Scientist: The target is the PqqD family peptide modification chaperone from Terriglobus albidus.

Target sequence: MFSAEGGSMSSDSMSPDSMSPDSMTPDSIPQMTPGYRLHPTQDVVLIPEGVLELSGPSRDILLEVDGRRTVREIVHNLAAKYEGADENEMLDDVVALLGRLAERGVLQG

Starting antibody Fv: VH: EVQLQQSGPELEKPGASVKISCKASGYTFTWYATNWVKQSNGKSLEWIGNIFVGNGNTSYNQKFKGRATLTVDKSSSTAYMQLKSLTSEDSAVYYCARNPSLSQSGLYWGQGTTLTVSS VL: DIQMTQSPASLSASVGETVTITCRASKNINDDLAWYQQKQGKSPQLLVYNADNLEEGVPSRFSGSGSGTQFSLKINSLQPEDFGSYYCQHDFSIPLTFGGGTKLEIK

Co-folded model of the target and the binder:
């Protein structure tokens, strides 16, 4: 669940070094788009036109995004934080979430 | 299967408090938010607030802030909504609900709990 | 708060007809819109998520469309079980808000 203030988001953030936003997979290695950064304490991403609000575990997920680990590795690390975690359920959710963020230009991977 | 089983009907007097429960099963309770929604007169739907179970963070519709309190018991996978200082305008059906996933809009709903407030 | 203006408030139609219900958001909500069906005495049931994605198990005669501020739910070839109330809802930001509902009645 995401919100943004300001102008429209674009999905044309593909570059020679990045995967298509629509192809996020468990083996993708996501990273934040340059100029986008996670607020140090609040559930928002700082974007050029303002803020993008985050909900649920989205901040925890984005804290793990570093351009070095796969989505699968990120989910494995997150599972320890959520009592009763089902890693397959989490993996499906995180892949879908990161895919939508990539479509909005927040991530590259 | 995702299931949200709510406590039974409540009858209360003005000025009282009520606590409605919502037992979750079939999913990782701590991974999702639990939302609460009021339906008045069988039609009007109003979001009361939610609680993200994993960290206990709450958000409230300003209309209900100060009167509604959302809590969870992780060990029993149960969410609670307490509503205090009841008036006849609080007579409604109250639902708990959770998001289908992190990336999808919408809600999966419990069966509802009818609250009647009358003098 | 984002207002969701749903129309029409009520609608009478015959089995086999096609109907369209609309929902307008007071500001851009991208595709963060859901549609629900609520039959009398029951809780709302998710029909459409992210504006145009059909929830699993929902008949293909239902479809959603739109983005930004204008959204529609279309029901082709109306069946007896389709009568009830329909709601749109956004979850673009808090508070979540709902349309006023559309009561669909058999003619």
């Amino acid at each position: 669940m995401f919100s943004a203030e300001g102008g429209s988001m674009s999905s044309d953030s593909m570059s020679p070094d990045s995967m298509s936003p629509d192809s996020m997979t468990p083996d993708s290695i996501p990273q934040m788009t340059p100029g986008y950064r996670l607020h140090p304490t609040q559930d928002v991403v700082l974007i050029p036109e303002g803020v993008l609000e985050l909900s649920g575990p989205s901040r925890d997920i984005l804290l793990e995004v570093d351009g070095r680990r796969t989505v699968r590795e990120i989910v494995h690390n997150l599972a320890a934080k959520y009592e009763g975690a089902d890693e397959n359920e989490m993996l499906d959710d995180v892949v879908a979430l990161l895919g939508r963020l990539a479509e909005r230009g927040v991530l590259q991977g | 299967e995702v299931q949200l089983q709510q406590s039974g009907p409540e009858l209360e007097k003005p000025g009282a408090s009520v606590k409605i429960s919502c037992k979750a099963s079939g999913y990782t309770f701590t991974w999702y938010a639990t939302n609460w929604v009021k339906q008045s007169n069988g039609k009007s739907l109003e979001w009361i607030g939610n609680i993200f179970v994993g960290n206990g963070n709450t958000s409230y519709n300003q209309k209900f802030k100060g009167r509604a309190t959302l809590t969870v018991d992780k060990s029993s996978s149960t969410a609670y909504m307490q509503l205090k200082s009841l008036t006849s305008e609080d007579s409604a059906v109250y639902y708990c609900a959770r998001n289908p996933s992190l990336s999808q809009s919408g809600l999966y709903w419990g069966q509802g709990t009818t609250l009647t407030v009358s003098s | 708060d984002i207002q969701m203006t749903q129309s029409p408030a009520s609608l009478s139609a015959s089995v086999g007809e096609t109907v369209t219900i609309t929902c307008r958001a007071s500001k851009n909500i991208n595709d963060d819109l859901a549609w629900y069906q609520q039959k009398q005495g029951k809780s709302p049931q998710l029909l459409v998520y992210n504006a145009d994605n059909l929830e699993e198990g929902v008949p293909s005669r239902f479809s959603g469309s739109g983005s930004g501020t204008q959204f529609s739910l279309k029901i082709n070839s109306l069946q007896p079980e389709d009568f009830g109330s329909y709601y749109c809802q956004h979850d673009f930001s808090i508070p979540l808000t709902f349309g006023g509902g559309t009561k669909l009645e058999i003619k």

The structures and effects on binding are all computational predictions that experiments would have to confirm.

What does L:N30→I do? I number each chain sequentially and leave target residues unprefixed.

Colleague: L:N30, in CDR-L1, only grazes the target's R104. The substitution is expected to help, so this variant becomes the incumbent. Isoleucine rests against R104, probably because arginine's long hydrocarbon stem suits a nonpolar neighbor.

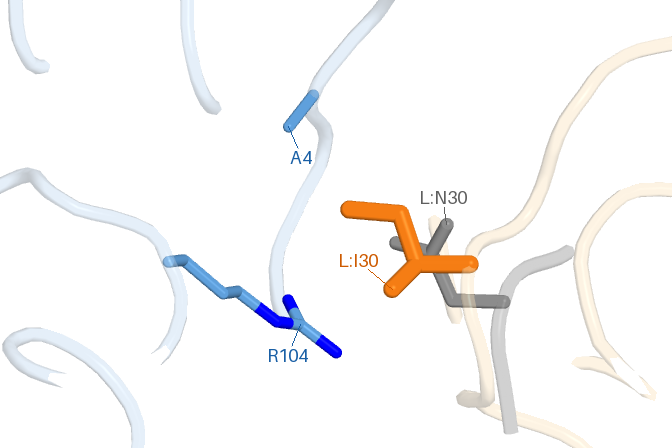
L:N30→I near A4 and R104, with the old side chain gray, the new one orange and target residues blue. Only one of the repeated predictions is pictured each time, with dashes for its possible hydrogen bonds; the text goes by what most predictions agree on, which may be fewer bonds.

Scientist: And next door, L:D31→E?

Colleague: L:D31 forms salt bridges with R100 and R104, on a target helix. Lengthening it is expected to hurt. Glutamate loses those bridges and merely brushes G7, the binder shifts, and L:I30 leaves R104. The charge is unchanged, so the carboxylate's placement seems to matter.

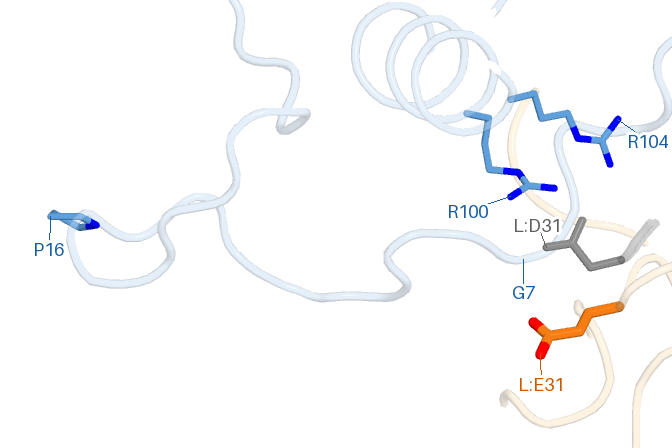
L:D31→E with the target's G7, P16, R100 and R104.

Scientist: What about H:W31→Y together with H:Y32→R?

Colleague: In CDR-H1, H:W31 nestles among P57, I61, Y82, M90, D93 and V94 and hydrogen-bonds to D93, while H:Y32 hydrogen-bonds to E89 and D93. The pair is expected to hurt badly.

The new tyrosine keeps only M90 and D93, and arginine forms salt bridges with E89 and D93. The binder moves, gaining hydrogen bonds through H:N55 and H:N57 but losing contacts at H:T28, H:S103 and L:D31. Giving up tryptophan's broad hydrophobic fit is a plausible cause, though the substitutions can't be judged separately.

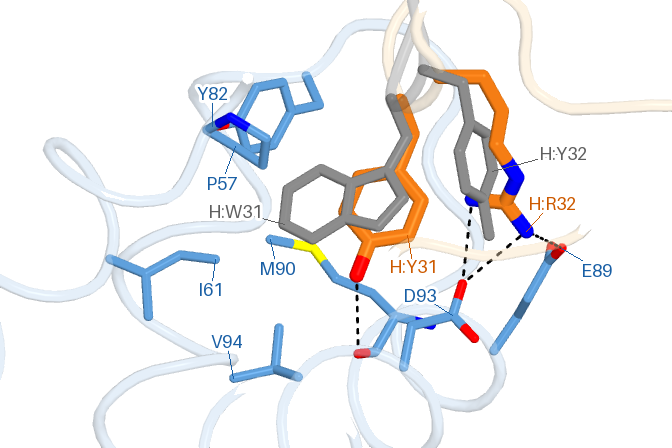
H:W31→Y and H:Y32→R amid P57, I61, Y82, E89, M90, D93 and V94.

Scientist: How does H:F52→N fare?

Colleague: This CDR-H2 ring lies against G56, P57 and Y82, and replacing it is expected to hurt. Asparagine offers just a hydrogen bond to the G56 backbone. The binder settles differently, picking up contacts with A85 and D93 while CDR-H1 loses hydrogen bonds to E83 and E89. A small amide probably cannot replace a ring against proline and tyrosine.

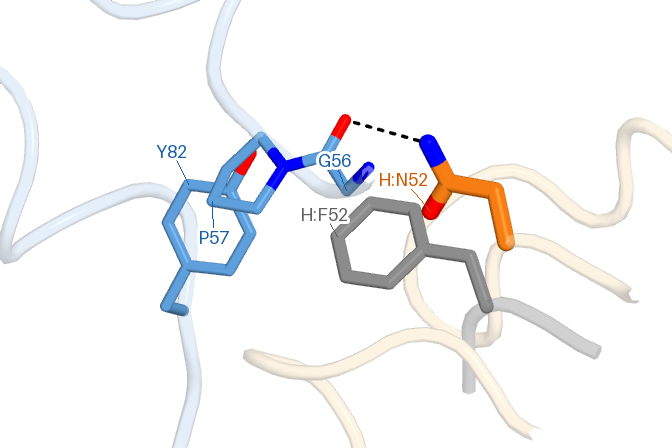
H:F52→N beside G56, P57 and Y82.

Scientist: Suppose CDR-H3 takes H:L102→F.

Colleague: H:L102 fits against P57, D93 and L97. Phenylalanine is expected to hurt here. It touches G56 and P57 but loses D93 and L97, although H:T28 gains contact with A85. Both side chains are hydrophobic, so branched leucine presumably matches the helix surface better than a flat ring.

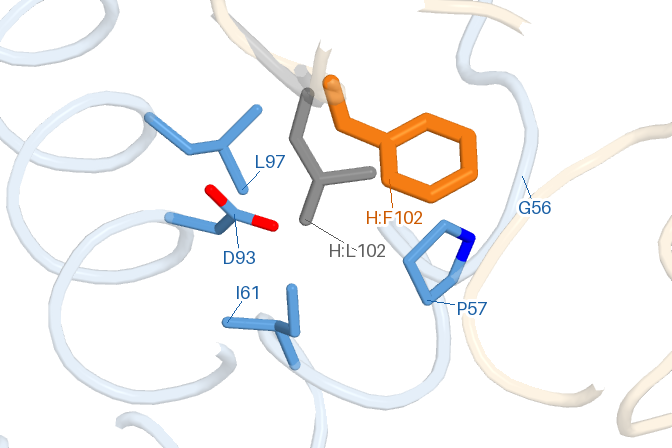
H:L102→F with G56, P57, I61, D93 and L97.

Scientist: What happens with L:N28→Y?

Colleague: L:N28, in CDR-L1, has no lasting contact with the target. The substitution is expected to make little difference, and the incumbent stays. Tyrosine finds no stable partner either, which likely explains why.

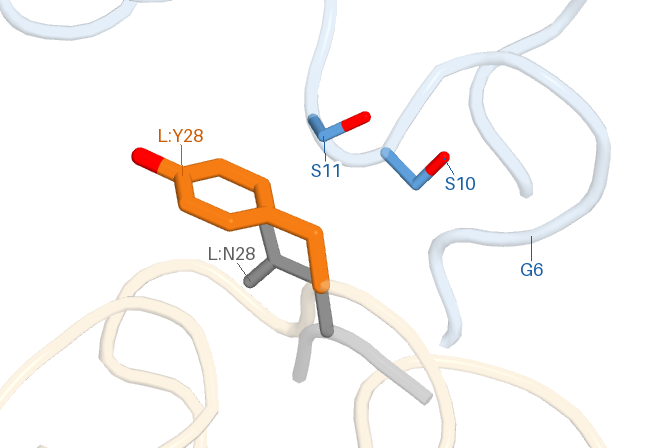
L:N28→Y with the target's G6, S10 and S11.

Scientist: Take H:F52→L combined with L:N50→E.

Colleague: H:F52 covers G56, P57 and Y82, and L:N50, in CDR-L2, lightly touches R100. Together the substitutions are expected to hurt a great deal. Leucine contacts D43 and S55 instead, while glutamate lies against R100 in a salt bridge. The binder shifts, and H:T28 loses its hydrogen bond to E89. Leaving the P57 and Y82 surface may contribute, but this variant cannot apportion the blame.

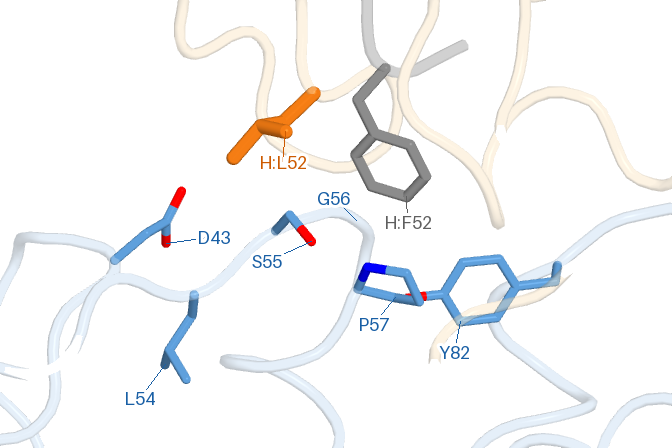
H:F52→L among D43, L54, S55, G56, P57 and Y82.

Scientist: And L:S93→G, in CDR-L3?

Colleague: The serine makes only glancing contact with E53, on a target strand. Glycine is expected to leave binding about the same, so it isn't kept. It skims E53 too, suggesting that the serine side chain adds little.

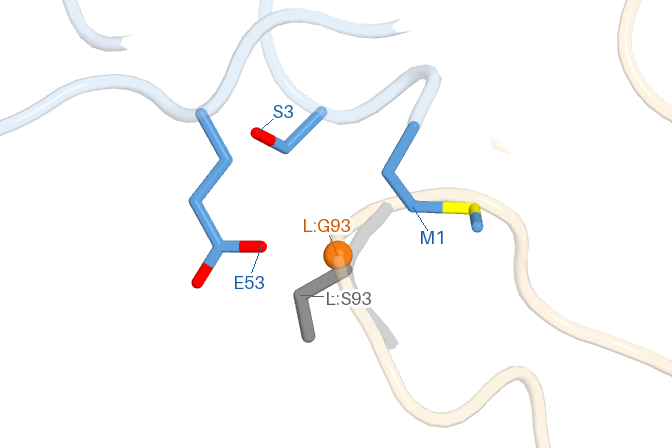
L:S93→G with M1, S3 and E53.

Scientist: What comes of H:S103→Q?

Colleague: H:S103, in CDR-H3, sits against A96 and R100, and its backbone hydrogen-bonds to R100. This substitution is expected to hurt severely. Glutamine adds contact with L97, but the backbone bond disappears. Elsewhere, H:F52 trades Y82 for S55, and L:D32 loses its salt bridge to R104. The longer side chain probably crowds a close approach to the helix.

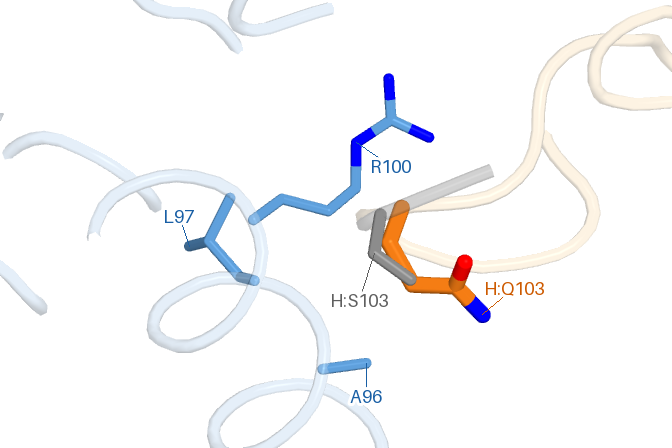
H:S103→Q against A96, L97 and R100.

Scientist: How about L:D32→G along with L:S93→D?

Colleague: L:D32, in CDR-L1, makes salt bridges with R100 and R104, whereas L:S93 hardly reaches E53. The combination is expected to hurt greatly. Neither new residue holds a steady contact, the binder moves, and L:I30 and L:D31 both let go of R104. I suspect the missing carboxylate at L:32, but an aspartate near acidic E53 could also be costly.

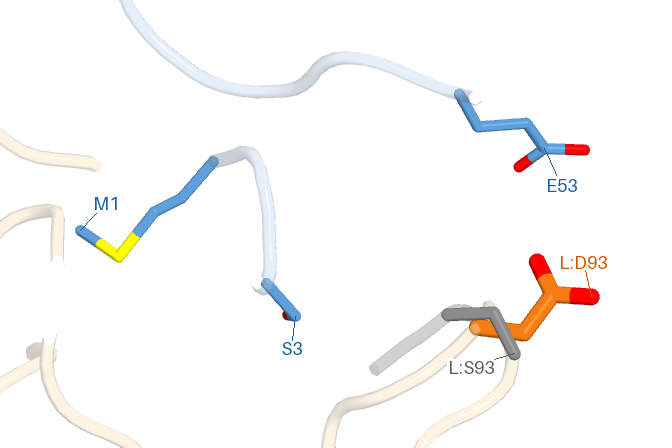
L:S93→D with M1, S3 and E53.

Scientist: Back in CDR-H3, what does H:S103→A do?

Colleague: Again the serine lies against A96 and R100, with a backbone hydrogen bond to R100. Alanine is expected to help, and it enters the incumbent alongside L:I30. It keeps the A96 contact and the backbone bond, which needs no hydroxyl. Taken with the glutamine variant, this suggests a tight spot that prefers a small nonpolar side chain.

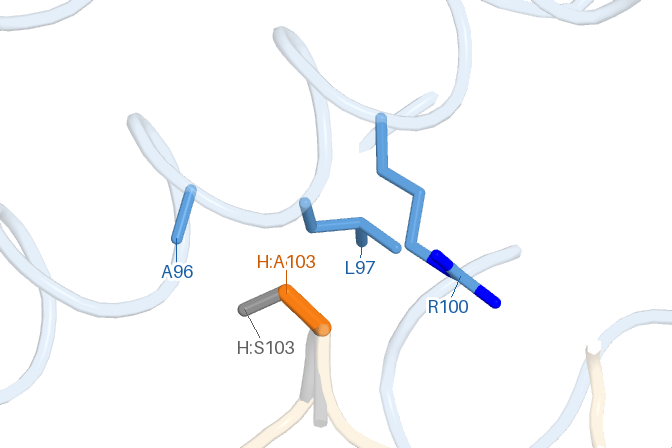
H:S103→A against A96, L97 and R100.

Scientist: And L:N50→E by itself?

Colleague: In the current incumbent, L:N50 hydrogen-bonds to R100. Glutamate is expected to hurt substantially. It does lean on R100 and form a salt bridge, but the binder shifts and L:I94 loses its backbone hydrogen bond to E53. With L:D31 and L:D32 already engaging that arginine, another acid may be hard to accommodate. This also means the earlier pairing with H:F52→L says little about leucine itself.

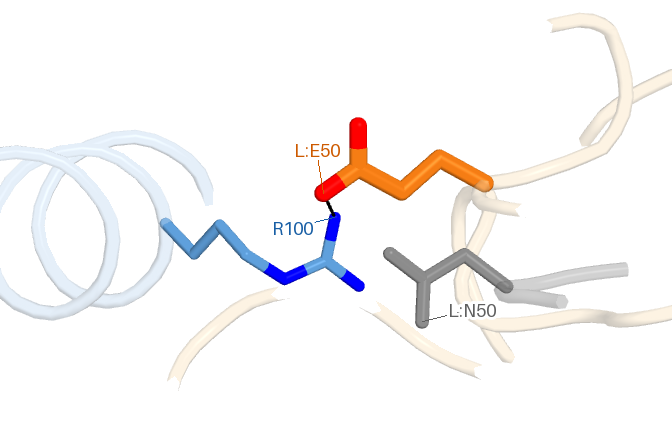
L:N50→E beside R100.

Scientist: What is the prediction for L:D32→W?

Colleague: That aspartate pairs with R100 and R104, and exchanging it is expected to hurt. Tryptophan lies against R100, but the salt bridges are gone and the binder repositions. An aromatic ring can sit well on arginine, yet here it apparently falls short of charge pairing.

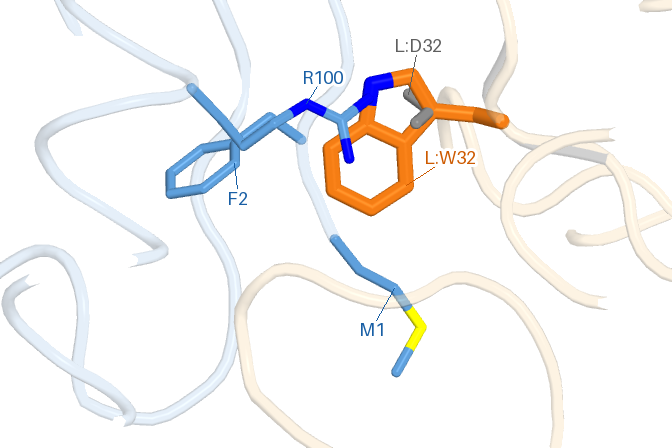
L:D32→W with M1, F2 and R100, the old binder overlaid on the new pose.

Scientist: And L:D31→Q?

Colleague: L:D31 likewise bridges to R100 and R104. The substitution is expected to hurt markedly. Glutamine makes no sustained contact, the binder is displaced, and L:I30 comes off R104. Glutamate is longer than aspartate, and glutamine is both longer and neutral, so the position seems to need a short reach as well as negative charge.

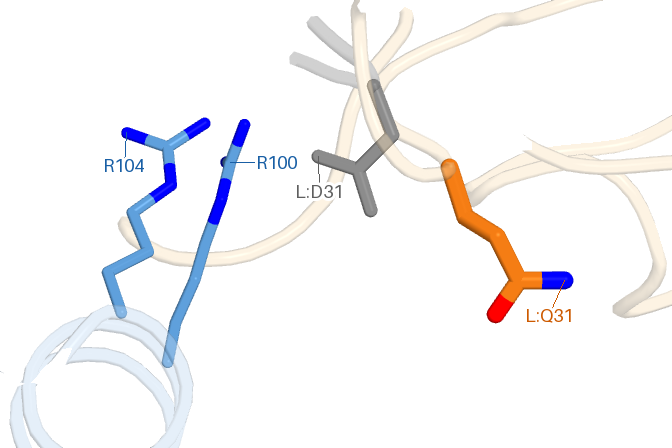
L:D31→Q with R100 and R104.

Scientist: What about H:T28→S?

Colleague: H:T28, in CDR-H1, hydrogen-bonds to E89. Serine is expected to help, making this the new incumbent. It bonds to E89 through both side chain and backbone, hydrogen-bonds to the D86 backbone and tucks against A85. The binder adjusts, bringing H:Y32 against D93. Dropping the methyl while keeping the hydroxyl may let it approach this target loop more closely.

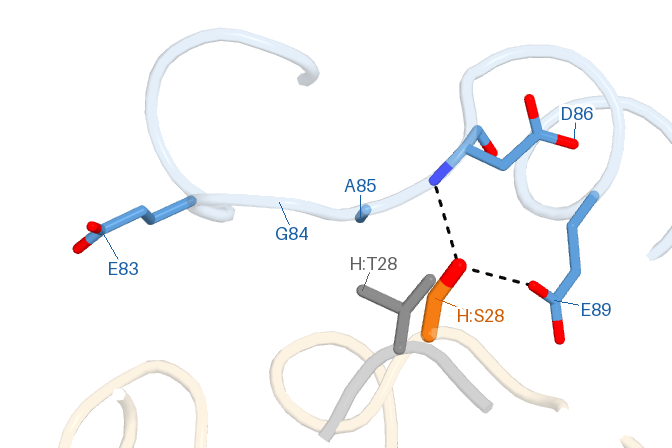
H:T28→S alongside E83, G84, A85, D86 and E89.

Scientist: How do H:A33→V and H:N57→K do together?

Colleague: Neither H:A33 in CDR-H1 nor H:N57 in CDR-H2 has a consistent target contact. The pair is expected to help, and both are kept. Valine just brushes G56 and lysine forms a salt bridge with D43, although H:Y32 loses its hold on D93. The new charge pair is a plausible reason, but neither substitution appears alone, so the credit is unassigned.

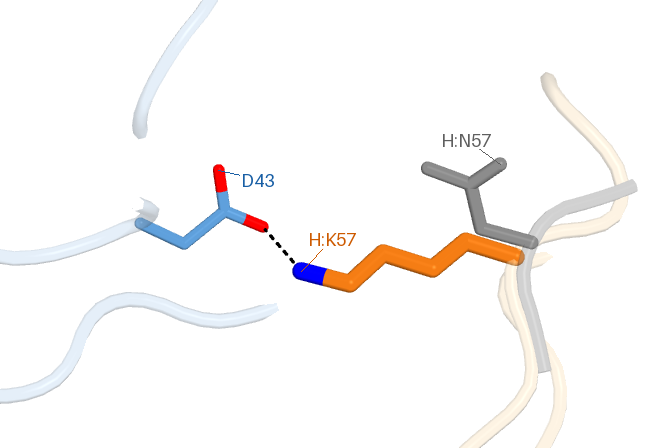
H:N57→K with the target's D43.

Scientist: Which design is best overall?

Colleague: That variant, which carries L:N30→I, H:S103→A, H:T28→S, H:A33→V and H:N57→K. It is predicted to bind far better than the starting antibody, and its interface is modelled with confidence.

Final sequence: VH: EVQLQQSGPELEKPGASVKISCKASGYSFTWYVTNWVKQSNGKSLEWIGNIFVGNGKTSYNQKFKGRATLTVDKSSSTAYMQLKSLTSEDSAVYYCARNPSLAQSGLYWGQGTTLTVSS VL: DIQMTQSPASLSASVGETVTITCRASKNIIDDLAWYQQKQGKSPQLLVYNADNLEEGVPSRFSGSGSGTQFSLKINSLQPEDFGSYYCQHDFSIPLTFGGGTKLEIK

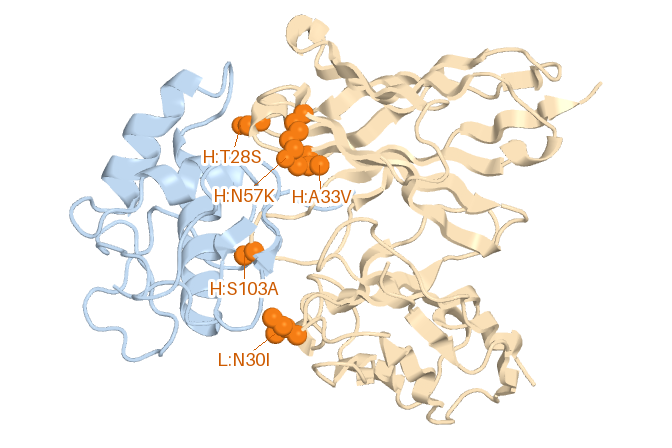
The whole final complex, with the target pale blue, the binder pale orange and side chains that differ from the start as orange spheres.

Scientist: So what does this target want from a binder?

Colleague: The predictions favor hydrophobic side chains of the right shape around P57: tryptophan at H:31 reaching I61, Y82, M90 and V94, phenylalanine at H:52 against Y82, and leucine at H:102 against L97. For R100 and R104, they favor short acids at L:31 and L:32, nonpolar isoleucine at L:30 and neutral asparagine at L:50. Small residues suit the close approaches, with alanine at H:103 by A96 and serine at H:28 by A85, D86 and E89. Tyrosine at H:32 also bonds to E89, and lysine at H:57, accompanied by valine at H:33, reaches D43.

They disfavor lengthening or neutralizing the acid at L:31, replacing the one at L:32, adding bulk at H:102 or H:103, and swapping the H:52 ring for a small polar group. As glutamate at L:50 suggests, even a new salt bridge is best avoided when it unsettles the rest of the interface.